# A nanobody against the calponin-homology domain of Sickie

The target is the calponin-homology (CH) domain of the Drosophila melanogaster protein Sickie. The site combines a largely polar helical face with a neighbouring loop that presents a proline and an aspartate.

Target sequence: RDYAEIYTDWANYYLERAKSKRKVTDLSADCRDGLLLAEVIEAVTSFKVPDLVKKPKNQQQMFDNVNSCLHVLRSQSVGGLENITTNDICAGRLKAVLALFFALSRFKQ

Starting nanobody, a VHH of 120 residues: QGQLVESGGGLVQPGGSLRLSCADAGDISNYLYMAWYRQAPGKERELVARIFSDGITSYADFVKGRFTISRDNAKSTLYLQMNSLKPEDTAMYYCARVVVLRGGPTYYYWGQGTRVTVSA

Predicted structure:
Amino acid sequence: RDYAEIYTDWANYYLERAKSKRKVTDLSADCRDGLLLAEVIEAVTSFKVPDLVKKPKNQQQMFDNVNSCLHVLRSQSVGGLENITTNDICAGRLKAVLALFFALSRFKQ
Amino acid sequence: QGQLVESGGGLVQPGGSLRLSCADAGDISNYLYMAWYRQAPGKERELVARIFSDGITSYADFVKGRFTISRDNAKSTLYLQMNSLKPEDTAMYYCARVVVLRGGPTYYYWGQGTRVTVSA
Repeated sequence: RDYAEIYTDWANYYLERAKSKRKVTDLSADCRDGLLLAEVIEAVTSFKVPDLVKKPKNQQQMFDNVNSCLHVLRSQSVGGLENITTNDICAGRLKAVLALFFALSRFKQ
Repeated sequence: QGQLVESGGGLVQPGGSLRLSCADAGDISNYLYMAWYRQAPGKERELVARIFSDGITSYADFVKGRFTISRDNAKSTLYLQMNSLKPEDTAMYYCARVVVLRGGPTYYYWGQGTRVTVSA
């Protein structure tokens, strides 16, 4: 099993427990709008990401959502986020997404 | 009321400018972002602009480059420069410090608001 599959199952476990209407099917692609990522963050950590654009219509709105997610995590001292940029997540770059989920899973433990 | 005090509102003609100020006596290192919200009569309070603790800014779509949020850390003051004002900008404008506590909910620490009226 690869780490994308592991973190997909991990995220879906928490989303189901939180009764989310969303399911991760492609980890890096599904994080690009920031809304699924915000739901995962809340389901795993209880950190609520405020002021999300709920129906993003362009890349800037998706960027604002992802940026809020990363800033919430950094403000809560989640380590391992130093080399992860909002742009990387919005671009669906798998290495950055995996680093993000590694940081989340380590924080949860 | 909280630690946030807004000023600078007033009556202005369409196309005019105002600069809102928000004095913040709180610990600025312990927040997610500071922001301006507005609420027109009969409408829900909506985000206008925010500035994260690291200086990154974002704006609501309706701003369209007309407003600029900034913070003077030495004065612990948040600003909203409002240019090219339109009648639809008429609202109470609120300053907020937005904090997410570890393991807890999001907290909004609101000011009292300052009124902006844009009319001929």

All structures and binding outcomes here are computed, not measured. Numbering runs sequentially along each chain and follows no antibody scheme.

In the starting model, the binder's Leu32, in CDR1, lies between target Pro50 on the loop and His71 and Val72 on the helix. Binder Tyr33, Tyr37 and Tyr108 hydrogen-bond to target Asp51. CDR2 meets the target helix at Ser68 and His71, while CDR3 reaches target Lys48, Gln76 and Phe107. Each round mutates the best design so far.

1. For the Phe52Tyr variant, binding to the target probably improves. This CDR2 phenylalanine rests against target Ser68 and His71. Tyrosine keeps the contact with His71 and adds a hydrogen bond to Ser68, so the predicted gain plausibly comes from giving a polar neighbour a partner without sacrificing the ring. Tyr52 is carried forward.

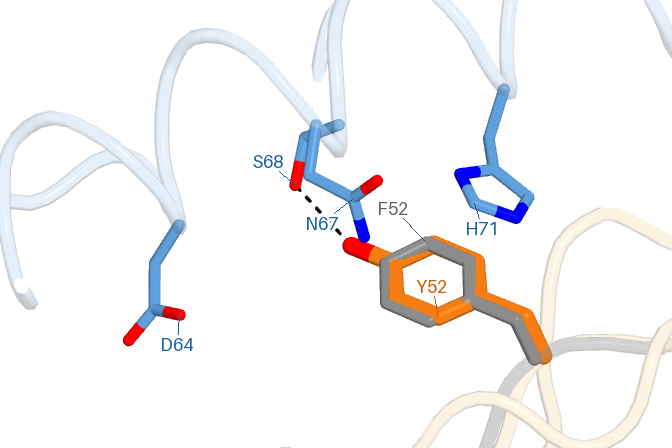
Phe52Tyr, with the old side chain in gray, the new one in orange, and target Asp64, Asn67, Ser68 and His71 in blue. These views use one predicted model apiece and draw its polar contacts as dashes; the description keeps to bonds found in a majority of the models.

2. Owing to Leu32Phe, the complex is predicted to weaken greatly. The leucine fits against target Pro50, His71 and Val72, whereas the phenylalanine variant cannot be placed reliably on the target. Both side chains are hydrophobic, so the likely trouble is a large, rigid ring in a space suited to leucine. Leu32 stays.

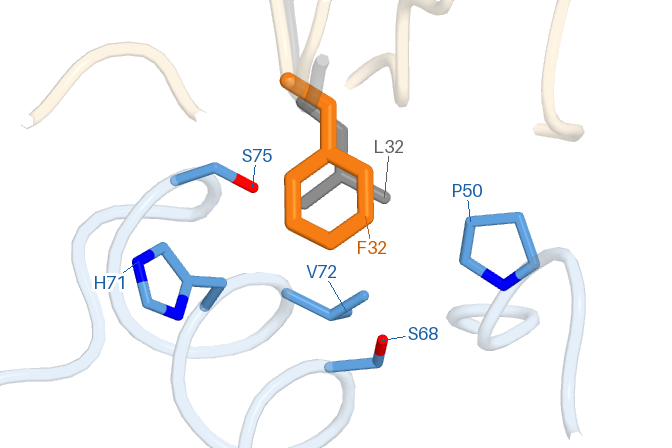
Leu32Phe among target Pro50, His71 and Val72.

3. By the model's reckoning, the Ser58Val variant is a much weaker binder than the best design so far. Ser58, in CDR2, only grazes target Asp64, yet with valine the binding mode becomes uncertain. A branched, nonpolar group may sit poorly beside a carboxylate, although so light a contact hardly explains the size of the loss. The serine is retained.

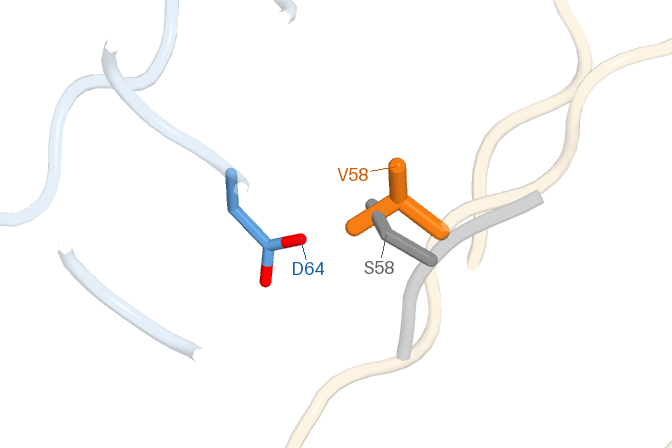
Ser58Val beside target Asp64.

4. With Ser58Lys, predicted binding deteriorates sharply. Lysine could in principle turn the serine's marginal contact with target Asp64 into a salt bridge, but no dependable complex emerges, and the mutation is dropped. Taken with the valine result, this suggests that small size matters more here than complementary charge.

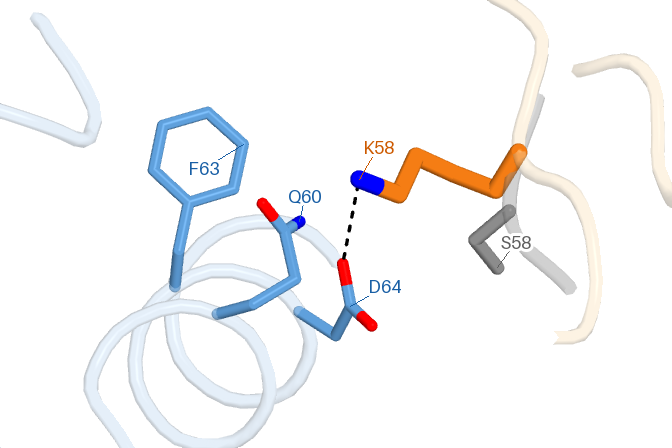
Ser58Lys with target Gln60, Phe63 and Asp64.

5. Arg50Pro greatly weakens the modelled complex. The binder's Arg50, in CDR2, hydrogen-bonds to target Ser68. Proline has neither the reach nor a donor for that bond, and it may also distort the binder's backbone. The variant's placement is too uncertain to separate these effects, and arginine remains.

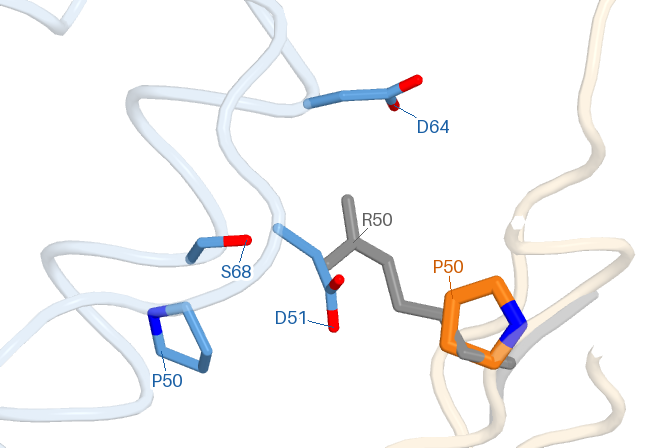
Arg50Pro laid onto the earlier design's pose, with target Pro50, Asp51, Asp64 and Ser68.

6. The model makes the Thr106Val variant a stronger binder than the best design so far. This CDR3 threonine hydrogen-bonds to the backbone of target Lys48 and leans on target Pro50. Valine, similar in shape, gives up the bond and lies against both residues, which suggests that the proline ring and the lysine's aliphatic stem prefer a nonpolar partner. Elsewhere in CDR3, Val100 gains contact with target Gln76, Val100 and Arg102 leave target Phe47, and Arg102 also leaves target Phe107. Val106 is carried forward.

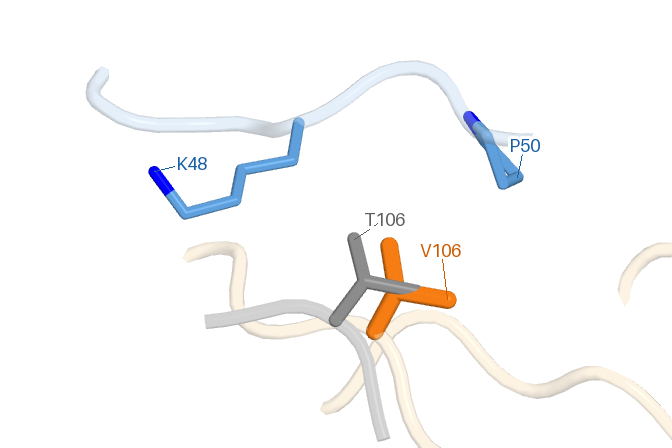
Thr106Val against target Lys48 and Pro50.

7. For Ser58Lys, now tried with Val106 present, predicted binding again deteriorates a great deal. The serine's faint contact with target Asp64 gives way to a complex with no trustworthy arrangement. The change in CDR3 does not appear to make lysine any more acceptable in CDR2, so Ser58 stays.

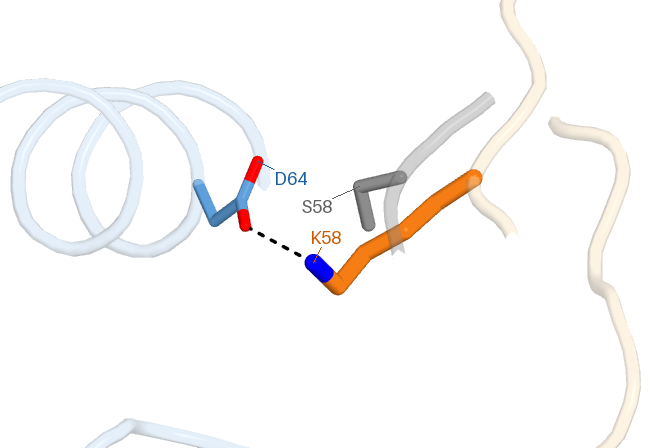
Ser58Lys next to target Asp64.

8. Owing to Tyr108Lys, the computed complex weakens. The CDR3 tyrosine's hydrogen bond to target Asp51 becomes a salt bridge, while binder Tyr33 loses its contact with target Pro50. A salt bridge need not be an upgrade: lysine is flexible and costly to strip of water, and the ring it replaces may help organize its neighbours. Tyr108 is kept.

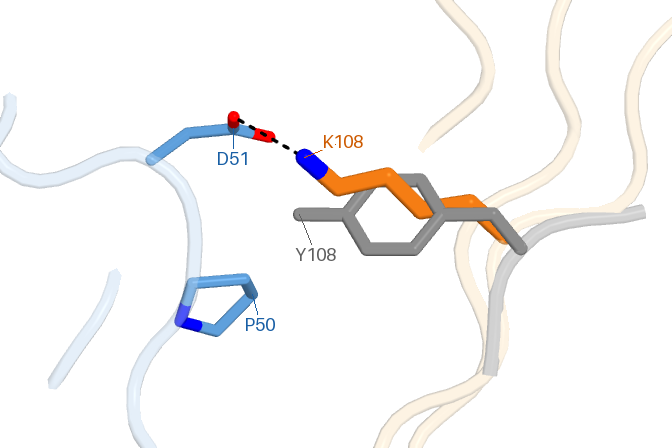
Tyr108Lys with target Pro50 and Asp51.

9. By the model's reckoning, the Tyr52Thr variant binds far more weakly than the best design so far. Tyr52 here covers target Ser68 and His71 and hydrogen-bonds to the serine. Threonine also carries a hydroxyl, but presumably has too little reach and surface to stand in for the ring. The variant finds no convincing position on the target and is set aside.

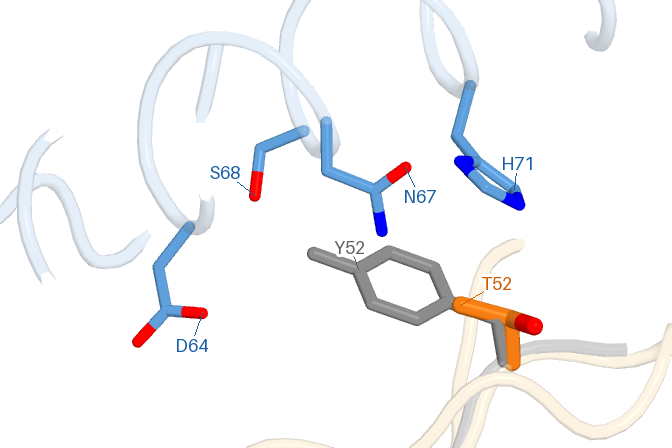
Tyr52Thr superposed on the earlier design's pose, with target Asp64, Asn67, Ser68 and His71.

10. For the Leu32Tyr variant, binding is expected to deteriorate severely. Tyrosine keeps the leucine's contacts with target Pro50, His71 and Val72 and even adds a hydrogen bond to the backbone of target Ser68. Binder Ile56, Val100 and Arg102 pick up target His71, Pro50 and Phe47 respectively, while Val100 loses its packing against target Gln76. These contacts do not explain the loss, but since phenylalanine also fares badly, an aromatic ring may force a strained fit. Leucine remains.

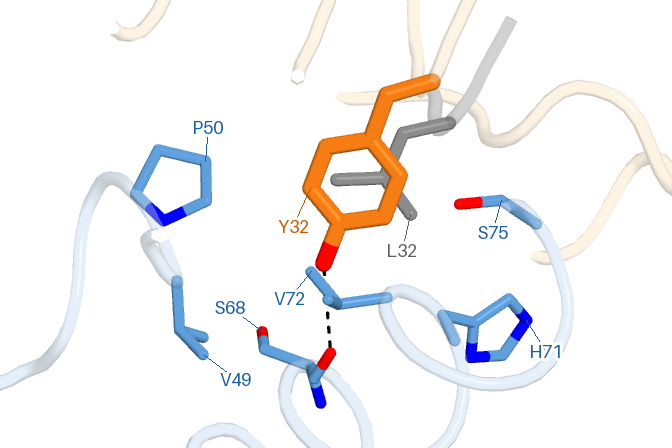
Leu32Tyr among target Pro50, Ser68, His71 and Val72.

11. With Arg50Gln, the complex is predicted to weaken greatly. Glutamine could in principle hydrogen-bond to target Ser68 as the arginine does, but it is shorter and uncharged, and the model cannot settle on a bound arrangement. Proline's backbone effects are therefore unlikely to be the whole story at this position; length or charge probably matters too. Arg50 stays.

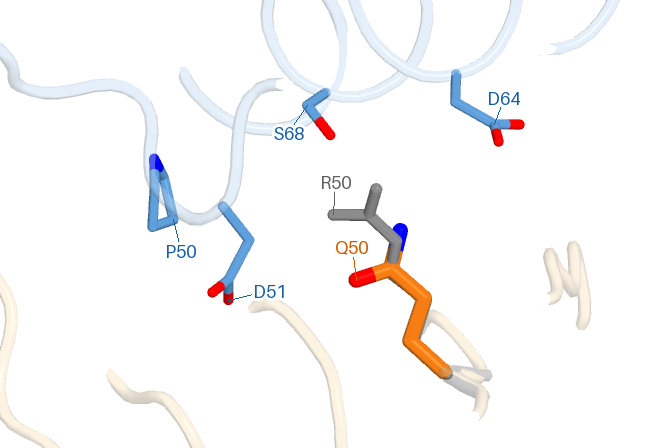
Arg50Gln laid onto the earlier design's pose, near target Asp51, Asp64 and Ser68.

12. In the model, the Asp54Tyr variant is a far weaker binder than the best design so far. This CDR2 aspartate sits against target His71 and hydrogen-bonds to it, whereas the tyrosine variant has no reliable placement. A bulky ring probably cannot reproduce that short polar contact. Asp54 is kept.

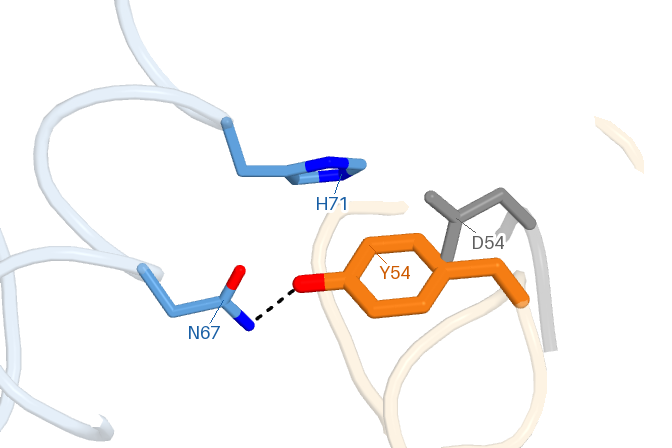
Asp54Tyr beside target Asn67 and His71.

13. For the Val106Ile variant, predicted binding persists essentially unchanged. Isoleucine lies against target Lys48 and Pro50 just as valine does. The patch seems to accept the extra carbon without rewarding it, and valine is retained.

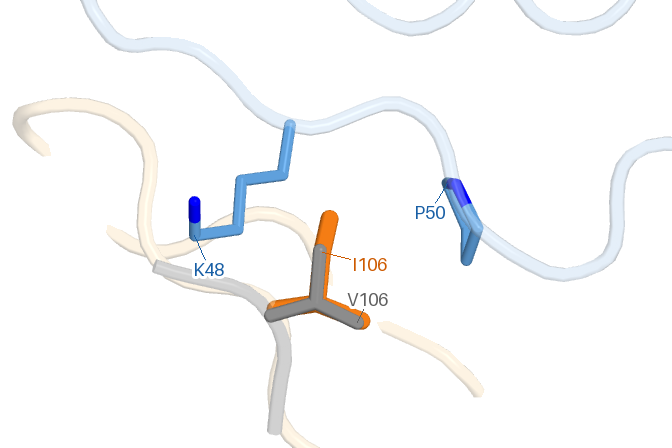
Val106Ile against target Lys48 and Pro50.

14. Owing to Ile56Thr, the modelled complex strengthens. At this CDR2 position both side chains only brush target Asn67 and His71, so the contacts do not explain the gain. A smaller, polar residue may simply suit this polar edge better. Thr56 is carried forward.

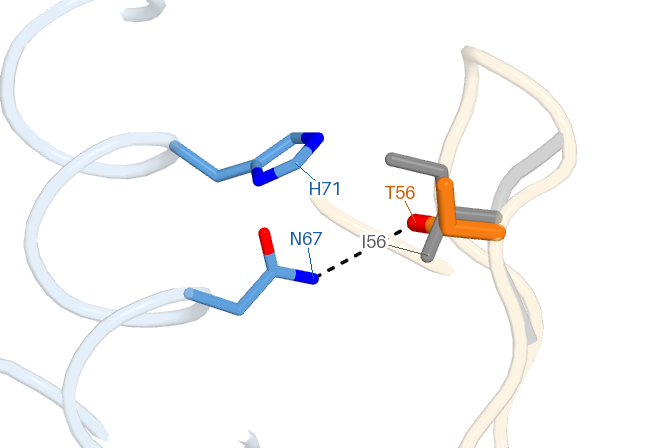
Ile56Thr near target Asn67 and His71.

15. By the model's reckoning, the Arg50Lys variant is a weaker binder than the best design so far. Arginine here hydrogen-bonds to target Ser68 and the backbone of target Asp51. Lysine keeps only the Ser68 bond, though binder Ser58 gains one to target Asp64. The loss is milder than with proline or glutamine, suggesting that a long, positive side chain does part of the job and the guanidinium adds more. Arginine remains.

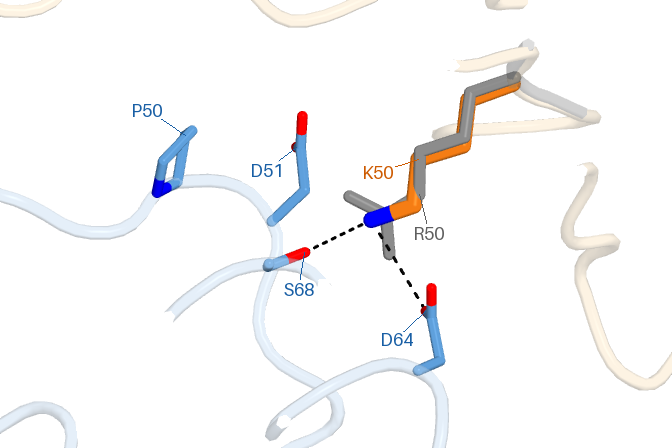
Arg50Lys with target Asp51, Asp64 and Ser68.

16. For Tyr52Thr, now tried with Thr56 present, binding is again expected to deteriorate sharply. The tyrosine lies across target Ser68 and His71 and bonds to the serine, while the variant's position is once more uncertain. The nearby threonine apparently cannot compensate for the missing ring, and Tyr52 stays.

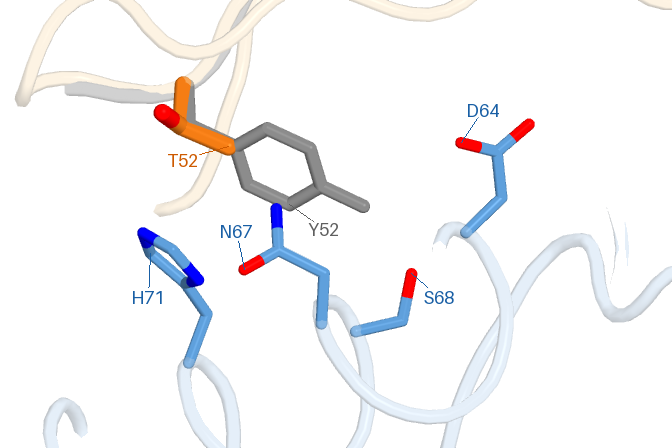
Tyr52Thr laid onto the earlier design's pose, with target Asn67, Ser68 and His71.

17. Owing to Gly103Ser, the complex is predicted to strengthen. The CDR3 glycine's backbone hydrogen-bonds to target Gln76, whereas serine merely skims target Ser46. Binder Val98 and Arg102 gain packing against target Pro50 and Phe107 respectively. Meanwhile, binder Arg50 loses its bonds to target Asp51 and Ser68, and Tyr52 its bond to Ser68. The benefit is probably indirect: serine, less flexible than glycine, may favour a loop shape that packs better. Ser103 is kept.

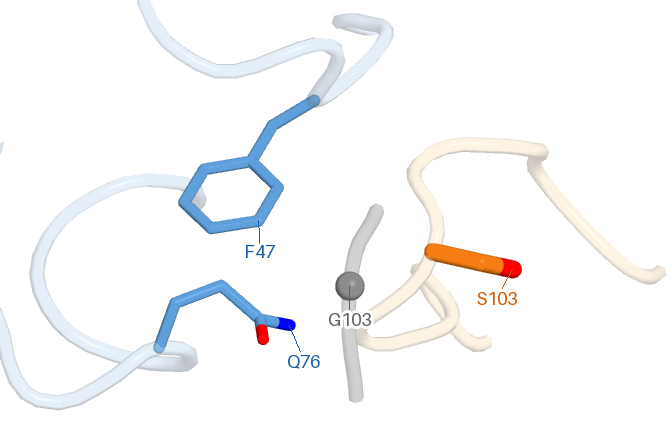
Gly103Ser with target Phe47 and Gln76.

The best design overall is Phe52Tyr + Ile56Thr + Gly103Ser + Thr106Val. It is predicted to bind far better than the starting nanobody, and its interface is modelled with confidence.

Final sequence: QGQLVESGGGLVQPGGSLRLSCADAGDISNYLYMAWYRQAPGKERELVARIYSDGTTSYADFVKGRFTISRDNAKSTLYLQMNSLKPEDTAMYYCARVVVLRSGPVYYYWGQGTRVTVSA

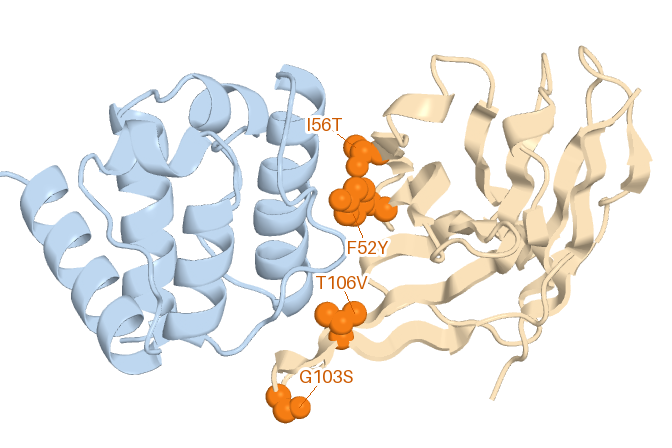
The whole final complex, with the target in pale blue, the binder in pale orange, and the side chains of binder Tyr52, Thr56, Ser103 and Val106 as orange spheres.

On the target's loop, the predictions favour nonpolar cover for Pro50, supplied by binder Leu32, Tyr33, Val98 and Val106, with isoleucine about as good at 106. Target Asp51 takes hydrogen bonds from binder Tyr33, Tyr37 and Tyr108, and at 108 tyrosine is preferred to a salt-bridging lysine. CDR3 also holds target Gln76 through Val100 and Arg102, and the backbone of target Lys48 through Gly104, with serine favoured over glycine at 103.

On the helix, they favour a tyrosine at binder position 52 across target Ser68 and His71, with small polar residues at 54 and 56, both of which hydrogen-bond to His71 in the final model. Arginine at 50 and serine at 58 outperform every replacement tried, although neither features among the final contacts. The predictions argue against aromatic rings at 32 and 54, larger side chains at 58, and losing the ring at 52. Throughout, they appear to reward a close fit more reliably than an extra hydrogen bond or charge pair.